Nanobody variants against a cupin domain protein from Actinomycetes

The target is an (S)-ureidoglycine aminohydrolase cupin domain-containing protein from Actinomycetes: MAPLIHLPASTVQGELTPAGQRPGADSGDPQLGTLPLDGGTDAQIGIWECRPGGWPVVDRPNTETCYIISGKATLIDDETGTAVEVSAGDFLVLPPGWSGRWDVTDTVRKAYAIF

The starting binder is a nanobody (VHH) of 126 residues: EVQLVESGGGLVQPGGSLRLSCAASGRIFGIIIMAWYRQAPGKGRELVAGINLVGDREYADSVKGRFTISRDNAKNTLYLQMNSLRPEDTAVYYCAAMRGLNFYLIDFRREAFDYWGQGTLVTVSS

Computed backbone of the complex, before any changes:
Amino acid sequence: MAPLIHLPASTVQGELTPAGQRPGADSGDPQLGTLPLDGGTDAQIGIWECRPGGWPVVDRPNTETCYIISGKATLIDDETGTAVEVSAGDFLVLPPGWSGRWDVTDTVRKAYAIF
Amino acid sequence: EVQLVESGGGLVQPGGSLRLSCAASGRIFGIIIMAWYRQAPGKGRELVAGINLVGDREYADSVKGRFTISRDNAKNTLYLQMNSLRPEDTAVYYCAAMRGLNFYLIDFRREAFDYWGQGTLVTVSS
Repeated sequence: MAPLIHLPASTVQGELTPAGQRPGADSGDPQLGTLPLDGGTDAQIGIWECRPGGWPVVDRPNTETCYIISGKATLIDDETGTAVEVSAGDFLVLPPGWSGRWDVTDTVRKAYAIF
Repeated sequence: EVQLVESGGGLVQPGGSLRLSCAASGRIFGIIIMAWYRQAPGKGRELVAGINLVGDREYADSVKGRFTISRDNAKNTLYLQMNSLRPEDTAVYYCAAMRGLNFYLIDFRREAFDYWGQGTLVTVSS
């Protein structure tokens, strides 16, 4: 039996575990921080942070939901050419098969679930 | 525990195609990377292709442009589409999976993989 997991705001906004440069970066030096949470499910859940920089995404194998806690980025959808700016309070869904890119302009922190 | 079961190997003529499948079952949380390796007779096991949780992919130079790695999350199945097969592609192909907490990791060293399938034989000969 798995109990609920609660992260107070101070933890959510606190220092994350450094995870190096986002692999595949083609601009900037997007350094990552993570706090993954094992909720007893197959979903991958946690808090993520990324310094400014950009990278492509090709044919995602899964769904990712993102709640933007802070920061600013532009997401570009390859199929439509649409550019979407995201900032604190925004919610994103990256569906299976999605291709595009992230361009982070102000360090982004997000709560994510990947399933 | 995670169990990996490969299928789809066989005998094929040069220039032909095969699609390998790897069905994963068990505790999937924390599987951050999956990959295909191969081992030709008398040789070491070498990376063919890998994919991490967010879709970043890597291919061995010898297979670039001919092989495609993909994953179907709904079926927990990893695929390798092999086109334009050559005699030097003859090998036992293994599915591998890595448990970890860093989903963005690109580390396809053999030593980092925790789980391995039993392998499926691909023979390319005329």

The site spans strands and loops of the target. The strands supply nonpolar and aromatic side chains, including Pro36, Trp48, Tyr112 and Ile114, alongside polar Gln44, Glu64 and Lys110. The loops add Arg22 and Pro23, the acidic Asp38 and Asp42, and the stretch from Asp59 to Asn62.

All structures and outcomes described here are model predictions, and none comes from an experiment. Residues are numbered sequentially along each chain, without an antibody numbering scheme. Each mutant is compared with the reference, meaning the best design so far, which at first is the starting nanobody.

The first mutation is Ile28 to Asn in the binder's CDR1, where the isoleucine rests against the target's Asp42. It is predicted to be neutral and is not kept. Asparagine lies against the same aspartate, which suggests that this contact does not need a hydrophobic side chain.

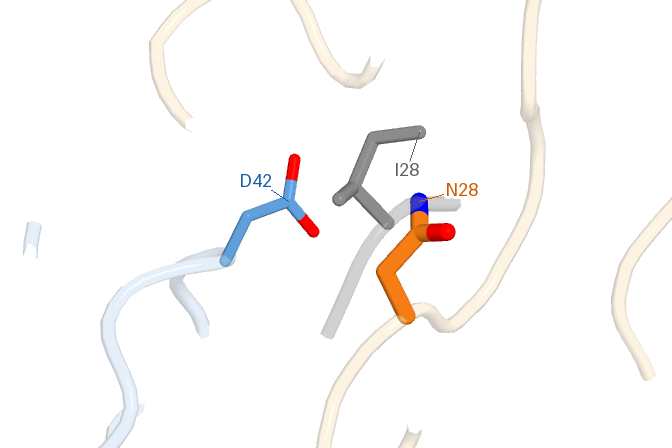
Ile28 to Asn beside the target's Asp42, with the old side chain in gray, the new one in orange and the target in blue. Only one of the repeated predictions is pictured each time, with dashes for its possible hydrogen bonds; the text counts only contacts that most of the models share.

Gly55 to Ile adds a branched side chain in CDR2, at a point where the glycine only grazes the target's Val58 and Pro61. The modelled interface deteriorates, so glycine stays. The mutant cannot be placed on the target with confidence, leaving no new contacts to inspect. There may be too little room for isoleucine, or the loop may need a backbone shape that glycine adopts more easily.

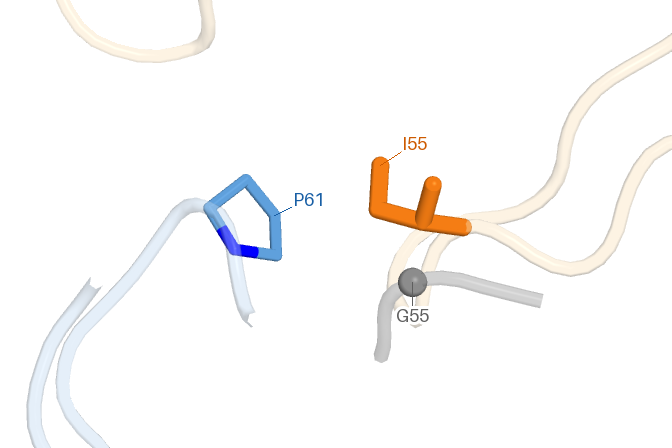
Gly55 to Ile, shown with the target's Pro61.

Also in CDR2, Leu53 to Ile alters a residue that sits against the target's Gln44 and Ile114 and makes a backbone hydrogen bond to its Asn62. The prediction is essentially unchanged, and the reference keeps leucine. Isoleucine preserves all these contacts, so the branching of the hydrophobic side chain seems to matter little.

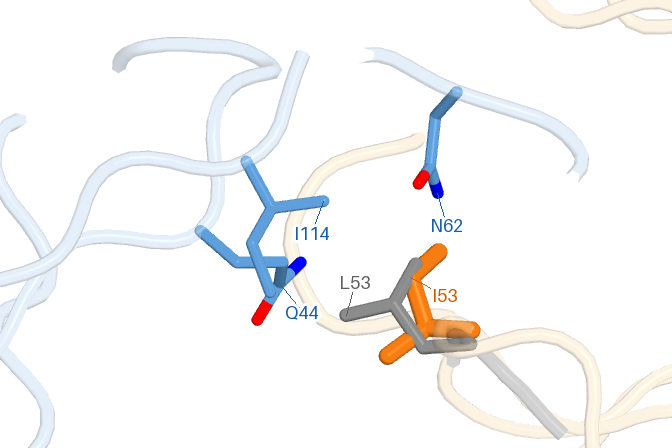
Leu53 to Ile among the target's Gln44, Asn62 and Ile114.

In CDR3, Ile106 to Ser puts a small polar residue in place of one that leans on the target's Pro23. The modelled interface holds steady, and the mutation is set aside. Serine still reaches Pro23, and the extra nonpolar bulk of isoleucine apparently adds little in this reference.

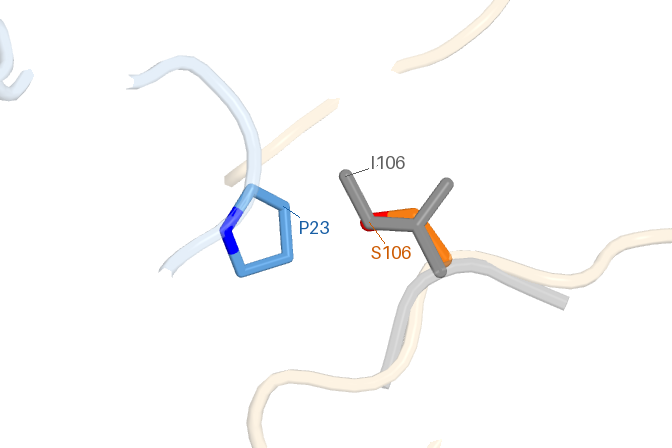
Ile106 to Ser next to the target's Pro23.

Asp56 to Lys reverses the charge of a CDR2 residue that forms a salt bridge with the target's Arg22. This is predicted to be deleterious, and aspartate is retained. No reliable arrangement of the complex emerges for the mutant. The likely cause is that lysine removes an attraction and brings a positive charge up to the positive arginine.

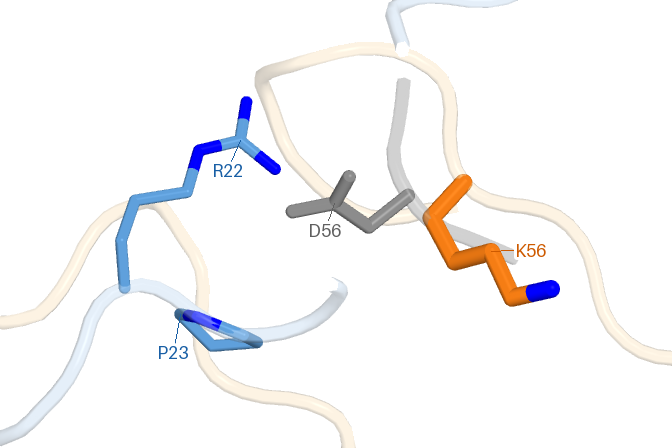
Asp56 to Lys, with Arg22 and Pro23 of the target.

Leu53 to Phe introduces an aromatic ring where leucine meets the target's Gln44 and Ile114 and bonds through the backbone to Asn62. The predicted effect is neutral, leaving the reference as it is. Phenylalanine maintains those contacts, while CDR1 changes partners. The binder's Phe29 gains the target's Thr41 and leaves Leu37 and Gln44, and the binder's Arg27 loses its salt bridge to Asp38. Position 53 appears to have room for a larger residue, and those CDR1 contacts may count for little.

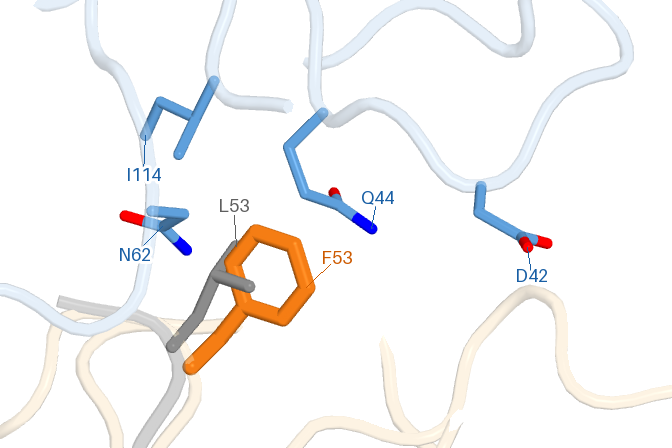
Leu53 to Phe, with the target's Asp42, Gln44, Asn62 and Ile114.

Leu101 to Ala shortens a CDR3 side chain that just brushes the target's Pro36. The modelled interface neither improves nor deteriorates, and leucine remains. Alanine has the same faint contact with the proline, so there is probably little packing to lose in this reference.

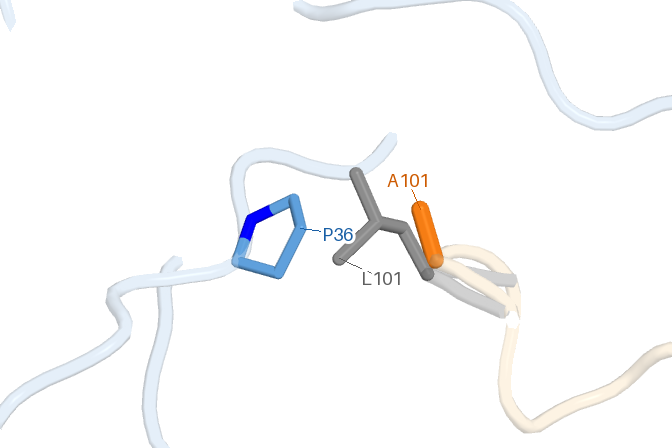
Leu101 to Ala near the target's Pro36.

Leu53 to Ala leaves just a methyl group at the CDR2 position that contacts the target's Gln44, Ile114 and Asn62. Here the modelled interface deteriorates, and the mutation is dropped. The mutant has no dependable docked position. Since leucine, isoleucine and phenylalanine perform alike, the simplest inference is that position 53 needs hydrophobic bulk against Gln44 and Ile114, with some freedom of shape.

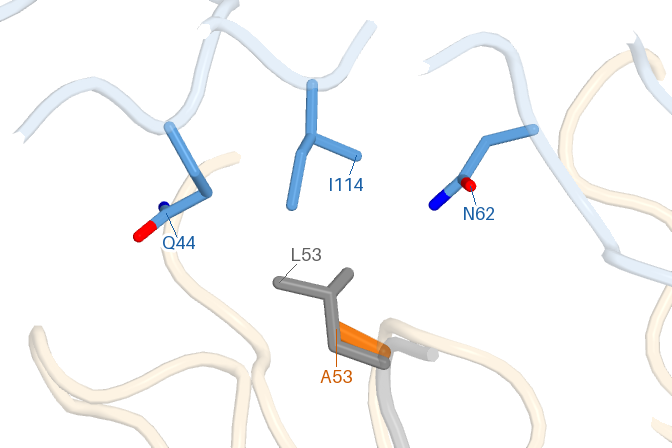
Leu53 to Ala, shown with Gln44, Asn62 and Ile114 of the target.

Phe103 to Pro replaces a CDR3 aromatic residue that lies against the target's Tyr112. The modelled interface improves greatly, and this mutant becomes the reference. Proline keeps the contact with Tyr112 and also reaches the target's Gln44 and Ile114. Elsewhere, the binder's Phe29, Val54 and framework Arg71 gain contacts with the target's Asp42, Arg60 and Pro61, respectively. The binder's Arg27 loses its salt bridge to Asp38, its Ile28 leaves Asp42, and its Phe29 leaves Leu37. The compact proline ring may let CDR3 settle more closely on the strands, and its restricted backbone may steady the loop. Because contacts shift in several places, the benefit could come partly from a reseating of the whole nanobody.

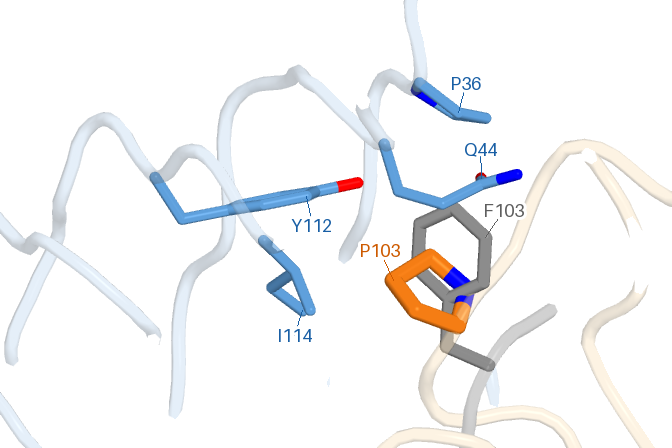
Phe103 to Pro, with the target's Pro36, Gln44, Tyr112 and Ile114.

With Pro103 in place, Ile32 to Val trims a CDR1 residue that is in marginal contact with the target's Gln44. The change is predicted to be neutral and is not carried forward. Valine skims Gln44 in the same way, consistent with a contact too light for the loss of one carbon to matter.

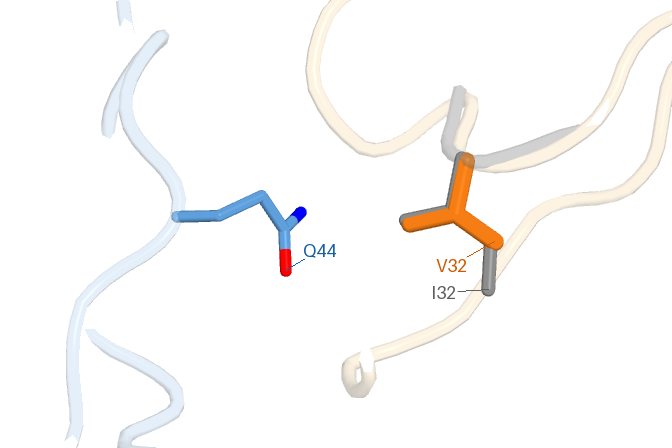
Ile32 to Val beside the target's Gln44.

Tyr104 to Phe removes a hydroxyl group from CDR3. In the current reference, the tyrosine nestles against the target's Trp48, Glu64 and Tyr112 and forms hydrogen bonds with Glu64 and Lys110. The modelled interface comes out about the same, so tyrosine stays. Phenylalanine lacks the hydrogen bonds but contacts Trp48, Tyr112 and Ile114. The ring probably provides most of what this position contributes, since hydrogen bonds often yield little net gain when their partners must first give up water.

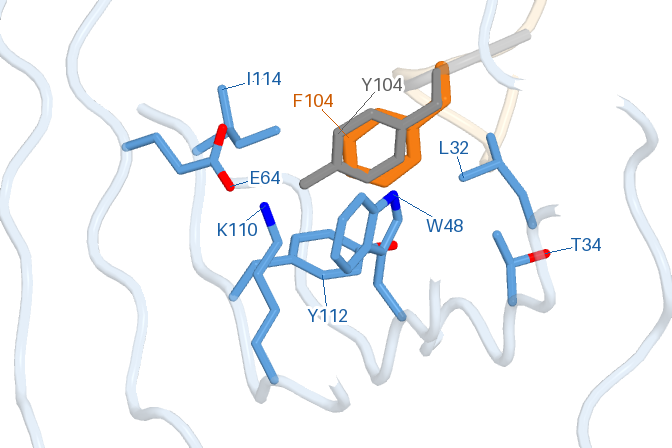
Tyr104 to Phe among the target's Leu32, Thr34, Trp48, Glu64, Lys110, Tyr112 and Ile114.

Ile106 to Phe places an aromatic side chain where isoleucine touches the target's Pro23. The mutation is predicted to be beneficial and joins Pro103 in a new reference. Pro23 is still the partner, so the contacts alone do not explain the gain. Aromatic faces often stack well on proline rings, an interaction that neither isoleucine nor serine offers. That would fit the neutral result for serine, although serine was assessed before Pro103 was present.

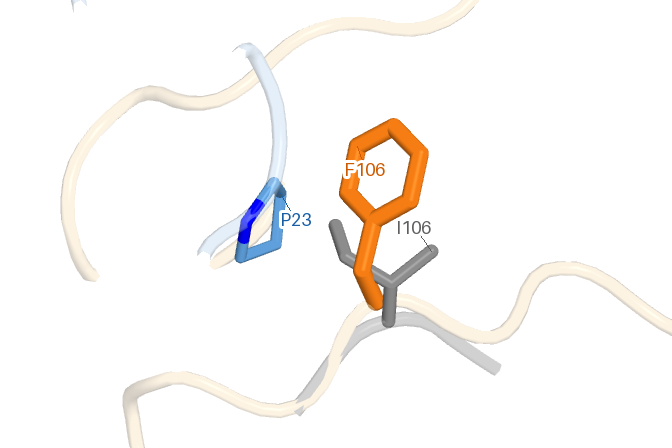
Ile106 to Phe, shown with Pro23 of the target.

Phe29 to Ser takes away a CDR1 ring that now rests on the target's Asp42. Little changes in the modelled interface, and the reference stands. Serine also contacts Asp42, suggesting that a large hydrophobic group has no particular advantage beside this acidic loop.

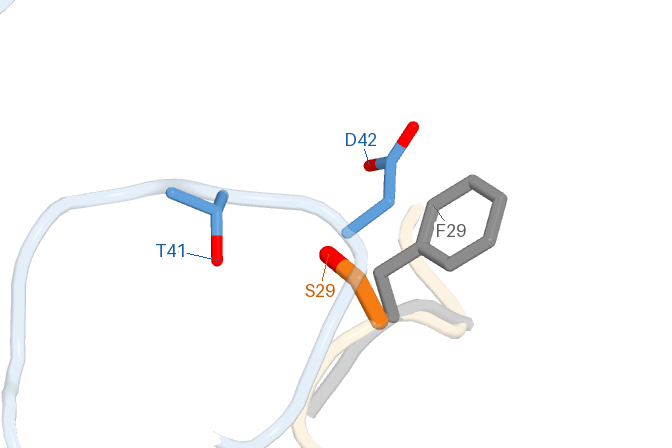
Phe29 to Ser near the target's Thr41 and Asp42.

The binder's Arg110 to Glu is a charge reversal at a CDR3 position with no consistent partner on the target. It is predicted to be neutral, and arginine is kept. Glutamate finds no lasting partner either, which probably explains why this reversal is tolerated when the one at Asp56 is not.

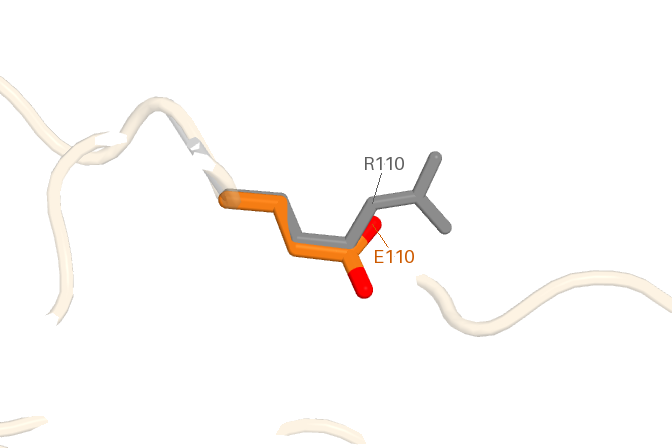
Arg110 to Glu in the binder, with no target residue close enough to draw.

Phe29 to Tyr adds a hydroxyl to the ring that lies on the target's Asp42. The outcome is a neutral prediction, and the mutation is not adopted. Tyrosine keeps the contact with Asp42. With phenylalanine, serine and tyrosine all comparable, this position seems insensitive to both size and polarity.

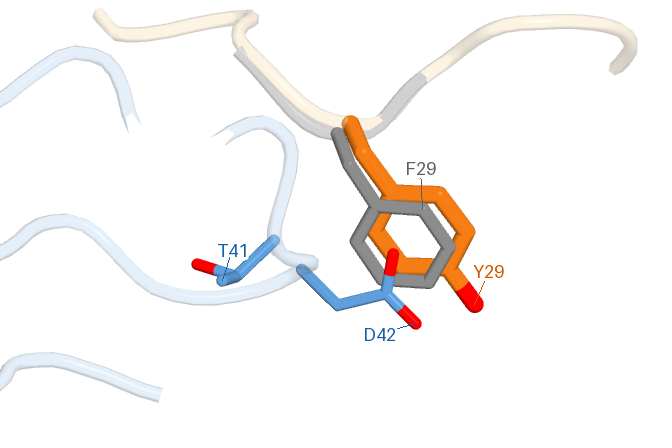
Phe29 to Tyr, with Thr41 and Asp42 of the target.

Arg110 to Leu swaps the binder's arginine, which makes no stable contact with the target, for a hydrophobic residue. The modelled interface is much as before, and the reference is unchanged. Leucine likewise fails to engage the target, so this position appears to lie outside the working interface.

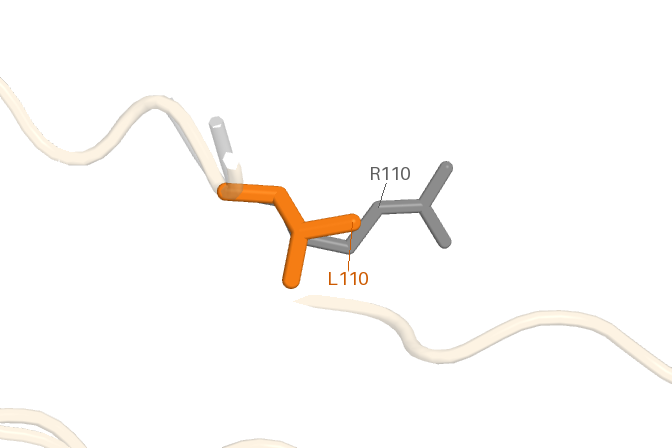
Arg110 to Leu in the binder, with no target residue near enough to be shown.

The best design overall carries Phe103 to Pro and Ile106 to Phe: EVQLVESGGGLVQPGGSLRLSCAASGRIFGIIIMAWYRQAPGKGRELVAGINLVGDREYADSVKGRFTISRDNAKNTLYLQMNSLRPEDTAVYYCAAMRGLNPYLFDFRREAFDYWGQGTLVTVSS

It ranks far above the starting nanobody in the predictions, and its interface is modelled with moderate confidence.

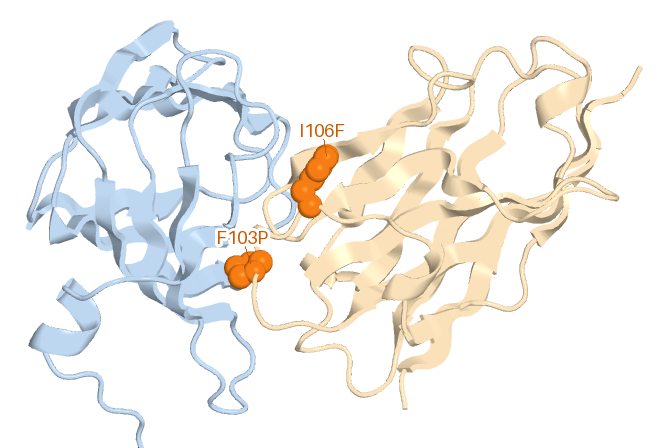
The whole final complex, with the target in pale blue, the binder in pale orange, and the binder's Pro103 and Phe106 side chains as orange spheres.

Against this target, the predictions favor a CDR3 that fits rings against the strands and the nearby loop. Proline is strongly preferred to phenylalanine at binder position 103, where it meets the target's Gln44, Tyr112 and Ile114. At 106, phenylalanine is the favored partner for the target's Pro23. At 104, either tyrosine or phenylalanine serves against the target's Trp48 and Tyr112.

In CDR2, the predictions favor a bulky hydrophobic residue at 53, glycine at 55, and aspartate at 56 opposite the target's Arg22. The binder's Val54, Arg57, Arg71 and Asn73 line the target segment from Val58 to Asn62, with a salt bridge from Arg57 to Asp59, but no mutant tests their importance. Binder positions 28, 29, 32, 101 and 110 tolerate the substitutions tried without gaining from them. The changes to avoid, as modelled, are shrinking position 53 to alanine, putting a bulky residue such as isoleucine at 55, and placing a positive charge at 56.